Researcher: The target is an MBL fold metallo-hydrolase: MKFKILNIDVQHYKPRNRTIGVIWLANDENIFIDSGLNQMTLRNTFDDIRELTPKEKKAIQEIIKDNLQIIEF

The starting antibody Fv, numbered sequentially along its heavy (HC) and light (LC) chains, is: VH: EVQLVESGGGLVQPGGSLRLSCAASGFTLSDATMHWVRQAPGKGLEWVASIGFFIGATSYADSVKGRFTISADTSKNTAYLQMNSLRAEDTAVYYCARIAILPYDRGYSPVLLYWGQGTLVTVSS VL: DIQMTQSPSSLSASVGDRVTITCRASQSVRYRLAWYQQKPGSAPSLLIYSASNLQSGVPSRFSGSRSGTDFTLTISSLQPEDFATYYCQQSYSYRRYTFGQGTKVEIK

Predicted structure:
Amino acid sequence: MKFKILNIDVQHYKPRNRTIGVIWLANDENIFIDSGLNQMTLRNTFDDIRELTPKEKKAIQEIIKDNLQIIEF
Amino acid sequence: EVQLVESGGGLVQPGGSLRLSCAASGFTLSDATMHWVRQAPGKGLEWVASIGFFIGATSYADSVKGRFTISADTSKNTAYLQMNSLRAEDTAVYYCARIAILPYDRGYSPVLLYWGQGTLVTVSS
Amino acid sequence: DIQMTQSPSSLSASVGDRVTITCRASQSVRYRLAWYQQKPGSAPSLLIYSASNLQSGVPSRFSGSRSGTDFTLTISSLQPEDFATYYCQQSYSYRRYTFGQGTKVEIK
């Protein structure tokens, strides 16, 4: 599965060292990252939410790993 | 606490240039998309430009495309709006604003939660 | 771009009145609509996000609802501090946010 990422917005919640990420996809879908819940979820264009599959999670992690590291610092 | 402070506004002739600054504190500038939103006297809010930091993407309203450039200097934690070829209709208070990510039961919502005080740009001939 | 059309452009009401402001999107924005309040001389402040969720610290007299592409901001009992201009804003289109033209609420 191939995701085309347009942007990532991040918010660090320092009291719990928790990061919330919103990934904007080219097809108007979002991926949410919540480090506190160890979750990645997909919101489709109908606002339905599902968890990413392990394969999808790995694909996202490969695309963003350097950028996520920079943001988390 | 998150704070945004705009500066650089003033009086300028048509065809002139100004650079607005948005000094950020309480967060690292590269964490989230920054926006400029303007408001002409007695008028409503108009989105102007945005800068994201994942791929350095910028976006502009059609009314300013080709004349305005949004940029950032992360070493100074400051965003900029370079405004060239200014016109009378660019007269407005210019706000910088930052996304916050708010939770709700269907997920998360990025919203323009943090706004500066605004800086006035007057373009008159 | 998605157009946001607010009505009315202005209204006058008395303290205690129920006030309703509507915003129509030119195409579906699902629930991705926010409401802002702006008092003279100040930056806008967030009231409601995702159509119906109150931002922290916003009084419960404010509420938001959606019916298709029509969105409603309701103030159940208008207070003197509610004298302001109100804007809707869609966040469905990535980074091409658009605002309604605003609704000025004047207290008699």

Modeller: All structures and effects on binding described here come from a structure prediction model, not from laboratory measurement.

Researcher: What does HC Ile99Leu + LC Tyr31Trp + LC Tyr94Met + LC Tyr97Ala do?

Modeller: I give target residues without a chain label. LC Tyr94 lies against Leu6 and Trp24 and hydrogen-bonds to Asn7, while LC Tyr31 meets Asp47. HC Ile99 grazes Asp9, and LC Tyr97 grazes Trp24. Predicted affinity falls sharply. No reliable pose emerges, though losing three tyrosines may be costly.

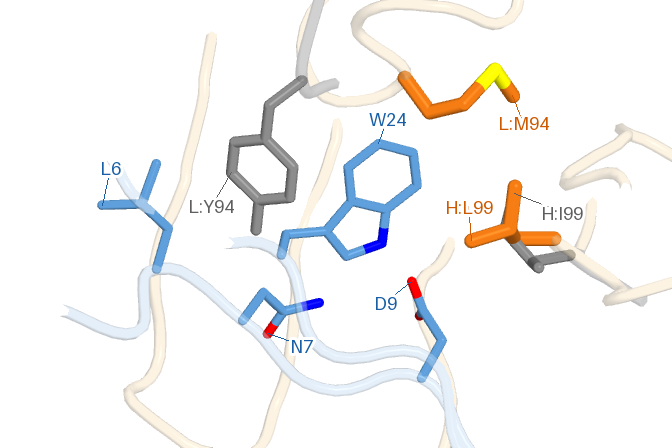
LC Tyr94Met and HC Ile99Leu are overlaid on the parent's pose, with old side chains gray, new ones orange, and target Leu6, Asn7, Asp9 and Trp24 blue. Dashes in these pictures mark polar contacts in a single prediction; the text follows the consensus of the predictions, so the two can differ.

Researcher: And HC Gly52Asn + HC Ile101Gln?

Modeller: HC Gly52 brushes Asn7. HC Ile101, in CDR-H3, rests on the strand residues Asp9, Val10, Gln11, Ile20 and Val22, and its backbone bonds to Gln11. The pair is predicted to be strongly deleterious. The antibody cannot be placed confidently; a polar amide probably suits that partly hydrophobic patch poorly.

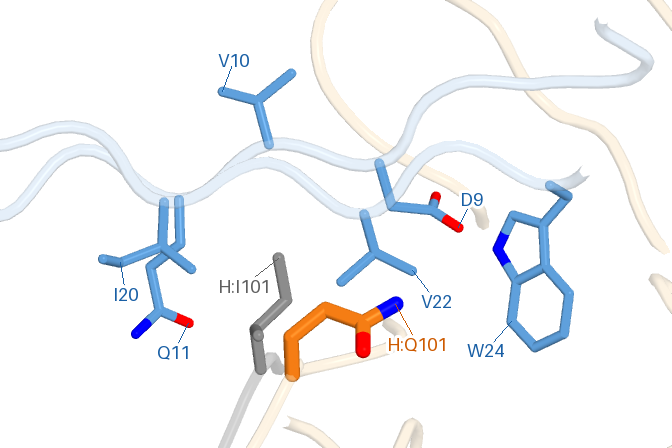
HC Ile101Gln is overlaid on the parent's pose near target Val10, Ile20 and Val22.

Researcher: What about HC Ile55Leu + HC Gly107Glu + HC Tyr108His + LC Tyr94Asn?

Modeller: HC Tyr108 covers Ile20 and Phe32 and hydrogen-bonds to Asp34, and LC Tyr94 covers Leu6, Asn7 and Trp24. HC Ile55 skims Leu6, and HC Gly107 skims Phe32. This candidate is expected to reduce affinity. In a shifted pose, HC His108 bonds to Asp34 and Gln39 but cedes Phe32 to HC Glu107, while LC Asn94 loses Leu6. The smaller side chains may bury less hydrophobic surface.

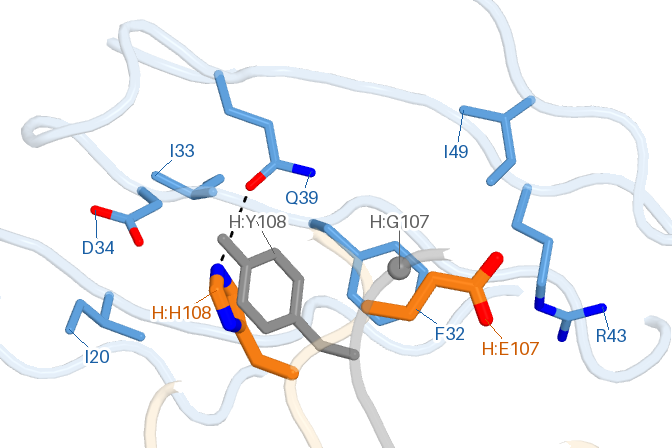
HC Tyr108His and HC Gly107Glu appear with target Ile20, Phe32, Asp34 and Gln39.

Researcher: How does HC Thr33Asn + HC Ile55Met fare?

Modeller: HC Thr33, in CDR-H1, hydrogen-bonds to Asn7 and Asp9, and HC Ile55 just reaches Leu6. The pair is predicted to diminish binding greatly. With no dependable pose, the contacts cannot say why.

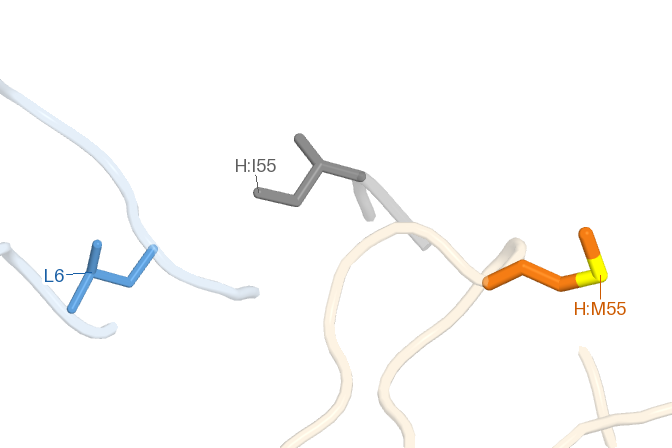
HC Ile55Met is overlaid on the parent's pose beside target Leu6.

Researcher: And HC Ala32Ile + HC Gly52Ala + HC Arg106Asn + LC Arg30Ser?

Modeller: LC Arg30, in CDR-L1, forms a salt bridge with Asp47 and bonds to the Phe46 backbone. The three HC residues make only glancing contacts. Predicted affinity falls steeply, and the pose is uncertain. Serine lacks arginine's reach and charge, which may contribute.

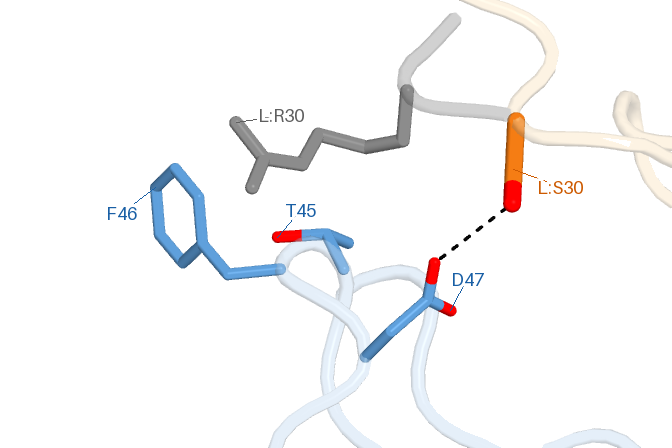
LC Arg30Ser is shown with target Thr45, Phe46 and Asp47.

Researcher: What happens with HC Ala32Thr + HC Phe54Leu?

Modeller: HC Ala32 grazes Val10. HC Phe54, in CDR-H2, leans on Ile8, Ile64 and the helix residue Asn67, to which its backbone also bonds. This candidate is predicted to boost binding and becomes the parent. HC Thr32 hydrogen-bonds to Gln11, and HC Leu54 fits against Ile8, Val10 and Asn67. Elsewhere, HC Asp31 pairs backbones with His12, and LC Arg30 gains a salt bridge to Asp28. The added hydroxyl or the more compact hydrophobic side chain may seat the loops better along the strand.

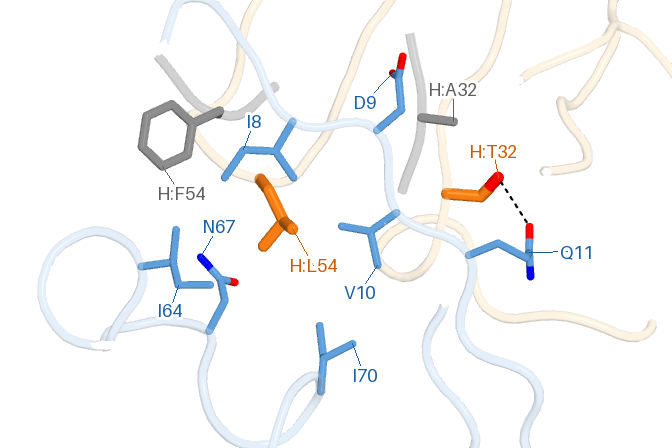
HC Phe54Leu and HC Ala32Thr appear with target Ile8, Val10, Gln11 and Asn67.

Researcher: On that parent, what about HC Ala57Asp + HC Gly107Met + LC Tyr94Thr + LC Arg95Leu?

Modeller: In CDR-L3, LC Arg95 bonds to Asn7 and the Ile8 backbone and pairs with Asp9, while LC Tyr94 covers Leu6, Asn7 and Trp24. HC Gly107 skims Phe32, and HC Ala57 has no lasting partner. The set is predicted to be severely deleterious. No trustworthy pose remains, possibly because neighbouring CDR-L3 contacts are removed together.

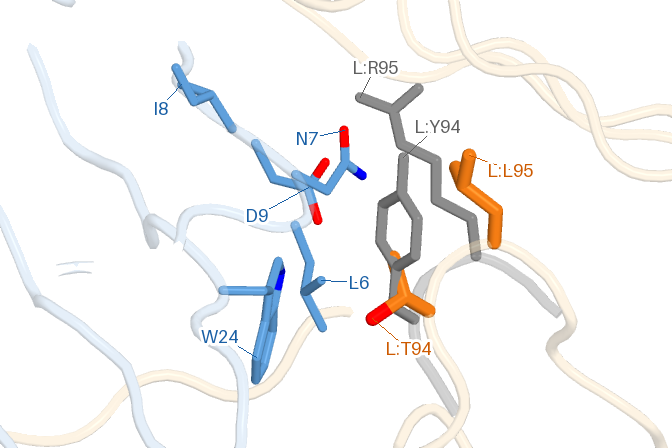
LC Tyr94Thr and LC Arg95Leu are drawn with target Leu6, Asn7, Asp9 and Trp24.

Researcher: And HC Leu54Tyr + HC Tyr108Glu + LC Tyr92Phe + LC Arg95Ser?

Modeller: HC Leu54 meets Ile8, Val10 and Asn67, and HC Tyr108 meets Ile20, Phe32 and Asp34. LC Tyr92 bonds to Asp28, and LC Arg95 holds Asn7 through Asp9. Predicted affinity falls. The pose moves, with HC Glu108 pairing with Arg43 but leaving Ile20 and Asp34. HC Tyr54 loses Val10, LC Phe92 loses the hydrogen bond, and LC Ser95 disengages. The new salt bridge apparently cannot offset these losses.

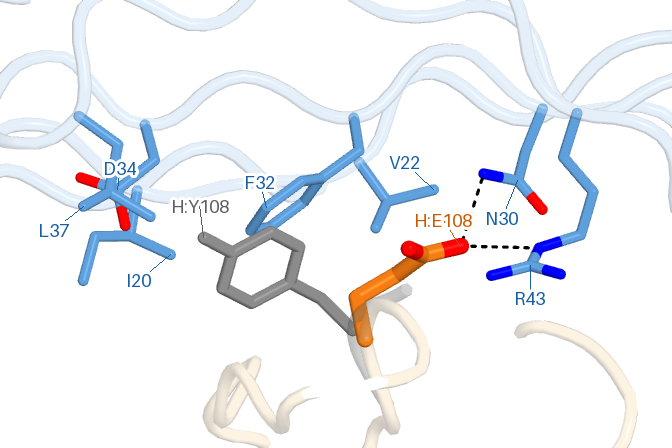
HC Tyr108Glu appears with target Ile20, Phe32, Asp34 and Arg43.

Researcher: What does HC Asp31Trp + HC Arg98Tyr + LC Tyr92Glu + LC Tyr94Phe do?

Modeller: HC Asp31 pairs backbones with His12, HC Arg98 bonds to Gln11, and LC Tyr92 bonds to Asp28. LC Tyr94 lies on Leu6, Asn7 and Trp24. This is expected to reduce affinity substantially. In a shifted pose, HC Trp31 meets Ile8, Ile63 and Asn67, HC Tyr98 only grazes Gln11, and LC Phe94 keeps its partners. LC Glu92 loses contact, perhaps repelled by Asp28, and the bulky tryptophan may force the shift.

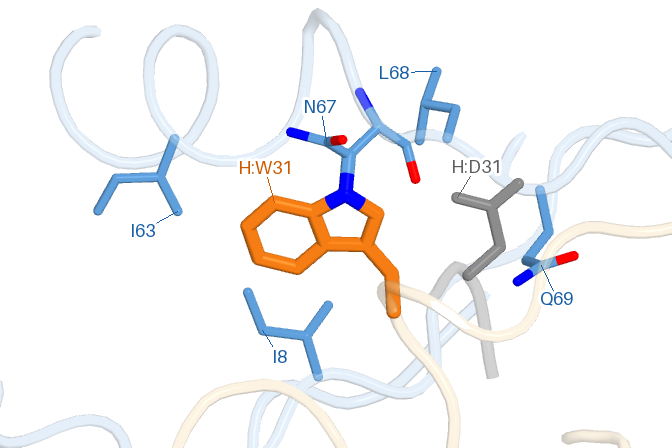
HC Asp31Trp is shown near target Ile8, Ile63 and Asn67, with the parent overlaid on the new pose.

Researcher: How about HC Asp31Ser + HC Pro110Thr + LC Tyr31Asp + LC Arg32Tyr?

Modeller: HC Asp31 touches His12, HC Pro110 touches Trp24, and LC Tyr31 brushes Asp47. LC Arg32 contacts Trp24 and Asn30 but sits near the similarly positive Arg43. The set is predicted to be beneficial and becomes the parent. LC Asp31 now forms a salt bridge with Arg43, and LC Tyr32 hydrogen-bonds to Asn30 and Arg43. HC Tyr104 also bonds to Arg43, HC Thr110 meets Asp9, and HC Ser31 makes only faint contacts. Better charge matching around Arg43 is a plausible reason, though no substitution is isolated.

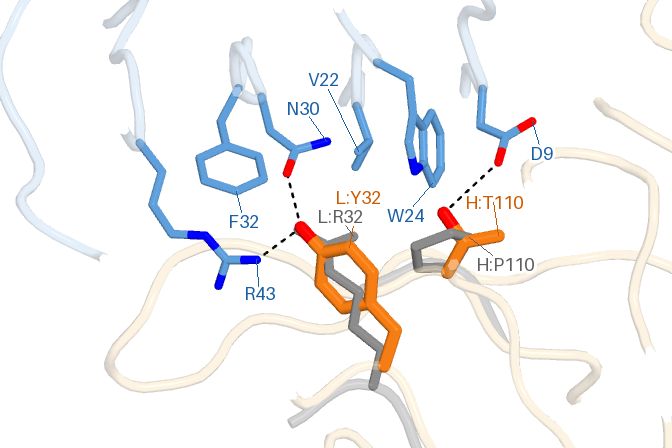
LC Arg32Tyr and HC Pro110Thr appear with target Asp9, Trp24, Asn30 and Arg43.

Researcher: From there, what about HC Thr32Trp + HC Ile101Ser + HC Tyr104Phe + LC Asp31Tyr?

Modeller: HC Ile101 fills the patch around Val10, Ile20 and Val22, and HC Thr32 grazes Val10. HC Tyr104 and LC Asp31 both hold Arg43. Predicted affinity falls drastically, leaving no credible pose. Serine is probably too small and polar for the patch, and two groups that engage Arg43 also disappear.

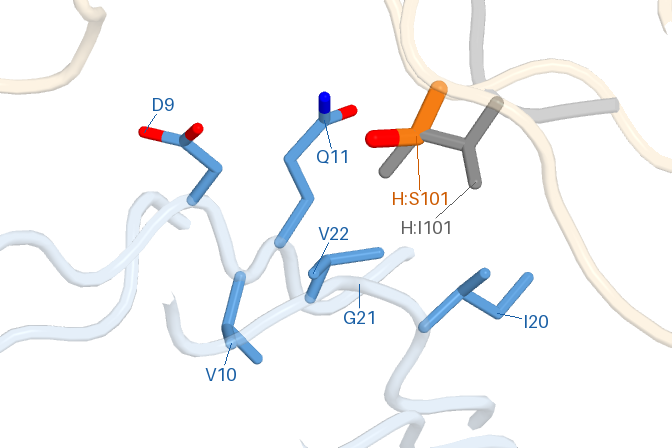
HC Ile101Ser is drawn with target Val10, Gln11, Ile20 and Val22.

Researcher: And HC Ser31Glu + HC Arg106Tyr?

Modeller: HC Ser31 skims Val10, Gln11 and Ile71. HC Arg106 pairs with Asp47, and its backbone bonds to Arg43. The candidate is predicted to be neutral, so the parent stays. HC Glu31 touches His12 and pairs with Lys14, while HC Tyr106 lies against Arg43, Asp47 and Ile49. These gains may balance the lost salt bridge.

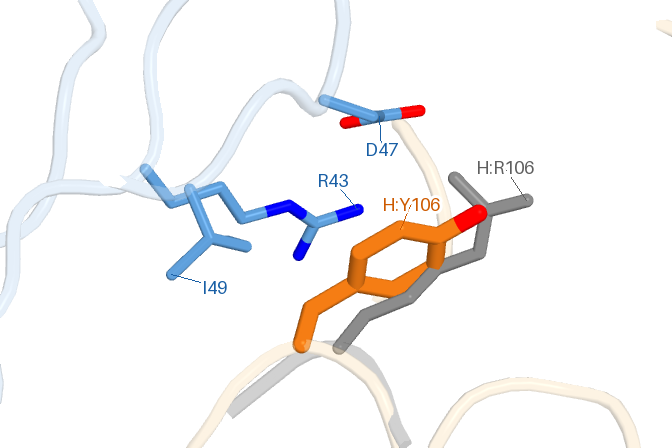
HC Arg106Tyr appears with target Arg43, Asp47 and Ile49.

Researcher: What about HC Thr33Arg + HC Arg106Pro?

Modeller: HC Thr33 hydrogen-bonds to Asp9, and HC Arg106 holds Arg43 and Asp47. This is predicted to diminish binding. HC Arg33 gains a salt bridge to Asp9, but HC Pro106 meets only Ile49. Proline has neither a charge nor a backbone NH, which may explain the lost bonds.

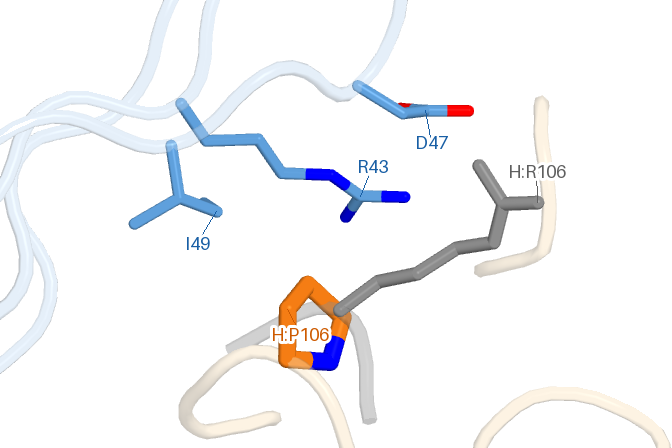
HC Arg106Pro is shown with target Arg43, Asp47 and Ile49.

Researcher: How does LC Tyr32Arg + LC Arg95Thr fare?

Modeller: LC Tyr32 bonds to Asn30 and Arg43, while LC Arg95 now merely rests on Asn7. The pair is predicted to be neutral and is not kept. The pose shifts, LC Thr95 disengages, and LC Arg32 sits near Arg43 but pairs with Asp47. That bridge and new CDR-H1 hydrogen bonds may compensate, suggesting neither old side chain is essential here.

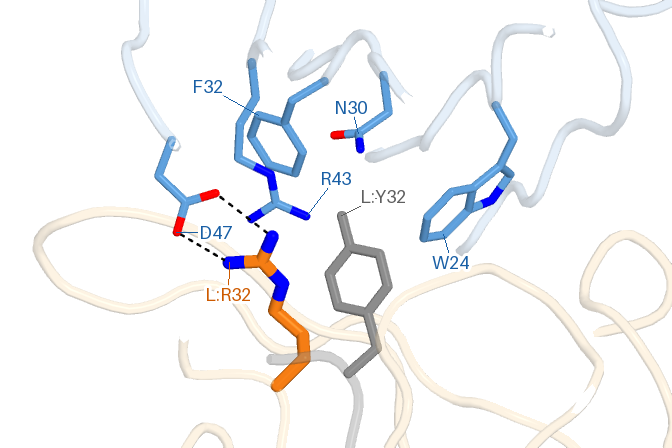
LC Tyr32Arg appears with target Asn30, Arg43 and Asp47.

Researcher: And HC Thr33Asn + LC Tyr92Phe?

Modeller: HC Thr33 bonds to Asp9, and LC Tyr92 to Asp28. Predicted affinity is about unchanged, and the parent remains. HC Asn33 bonds to the Val10 backbone, and LC Phe92 lies against Trp24 and Asp28, apparently an even exchange. HC Thr33Asn is therefore tolerated here, despite its earlier result alongside HC Ile55Met.

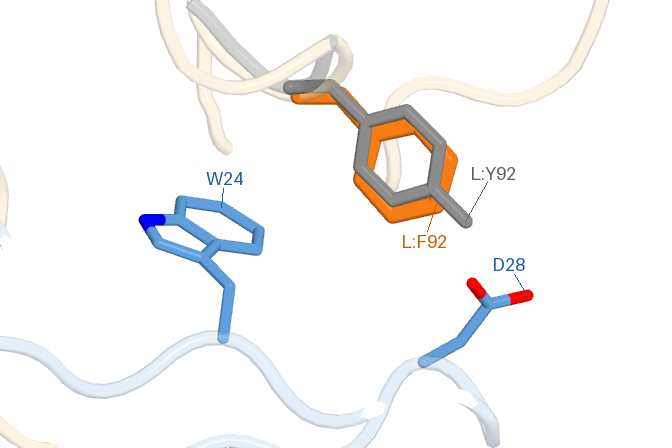
LC Tyr92Phe is drawn with target Trp24 and Asp28.

Researcher: What does HC Ile55Met + HC Ile99Tyr + HC Ile101His + LC Arg95Leu do?

Modeller: All four line the strand from Asn7 to Gln11, with HC Ile101 also reaching Ile20 and Val22. The candidate is expected to reduce affinity sharply. Its placement is unresolved, but rings replacing two CDR-H3 isoleucines may crowd the strand.

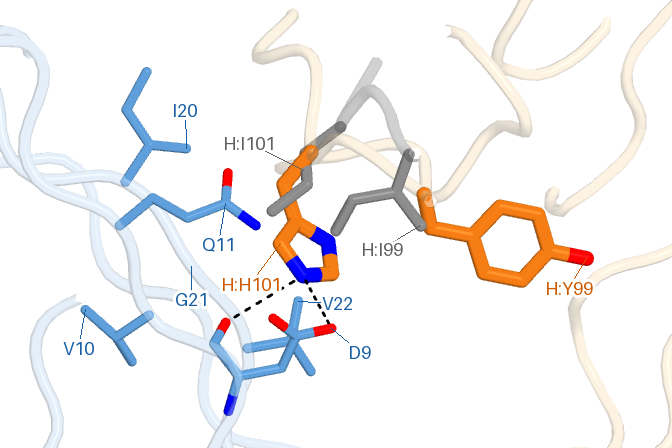
HC Ile101His and HC Ile99Tyr appear with target Asp9, Val10, Ile20 and Val22.

Researcher: How about HC Tyr108Gly + LC Asp31Gly?

Modeller: HC Tyr108 covers Ile20, Phe32 and Asp34, and LC Asp31 pairs with Arg43. This is predicted to be deleterious. HC Gly108 only brushes Val22 and Phe32, and LC Gly31 has no stable partner. Lost packing, lost charge pairing and looser loops could all contribute.

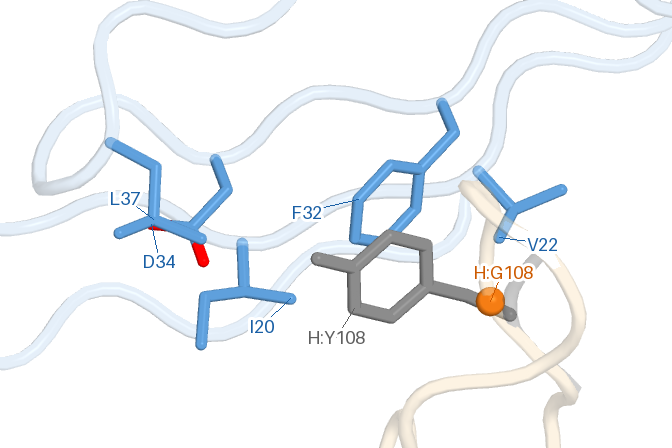
HC Tyr108Gly is shown with target Ile20, Phe32 and Asp34.

Researcher: And LC Arg30Asn + LC Ser91Val?

Modeller: LC Arg30, though near Arg43, forms salt bridges with Asp28 and Asp47 and bonds to the Asp28 and Asn44 backbones. LC Ser91 grazes Trp24. Predicted affinity falls. LC Asn30 merely rests on Asp47, while LC Val91 still grazes Trp24, so the missing salt bridges seem the likelier cause.

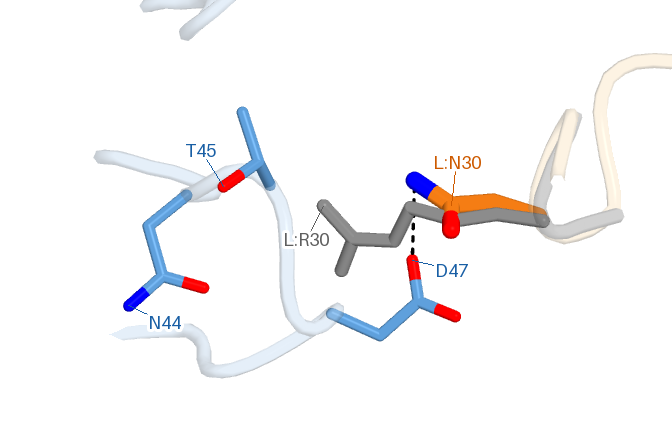
LC Arg30Asn appears near target Asn44, Thr45 and Asp47, with the parent overlaid on the new pose.

Researcher: Which design is best overall?

Modeller: It carries HC Ala32Thr + HC Phe54Leu and HC Asp31Ser + HC Pro110Thr + LC Tyr31Asp + LC Arg32Tyr. Its predicted affinity is far above that of the start, with moderate confidence in the modelled interface. Its sequence is: VH: EVQLVESGGGLVQPGGSLRLSCAASGFTLSSTTMHWVRQAPGKGLEWVASIGFLIGATSYADSVKGRFTISADTSKNTAYLQMNSLRAEDTAVYYCARIAILPYDRGYSTVLLYWGQGTLVTVSS VL: DIQMTQSPSSLSASVGDRVTITCRASQSVRDYLAWYQQKPGSAPSLLIYSASNLQSGVPSRFSGSRSGTDFTLTISSLQPEDFATYYCQQSYSYRRYTFGQGTKVEIK

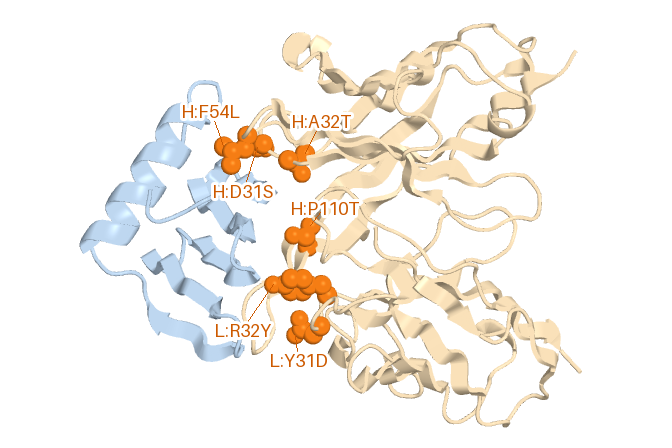
The whole final complex shows the target in pale blue and the binder in pale orange, with side chains that differ from the start as orange spheres.

Researcher: What does this target want from a binder?

Modeller: The predictions favor hydrophobic cover for its strands: isoleucine at HC 101 over Val10, Ile20 and Val22, tyrosine at HC 108 over Ile20, Phe32 and Asp34, and tyrosine at LC 94 over Leu6, Asn7 and Trp24. Every candidate replacing one of these loses predicted affinity, though always alongside other substitutions. A compact leucine at HC 54 appears to suit Ile8 and Val10.

They also favor matched charges, with arginine at LC 30 for Asp28 and Asp47, and aspartate at LC 31 for Arg43, supported by nearby tyrosines. HC 31, 33 and 106 and LC 32, 92 and 95 accept some changes, apparently when new contacts replace old ones. The predictions argue against polar residues at HC 101, smaller side chains at HC 108, proline at HC 106, and an acid at LC 92 facing Asp28.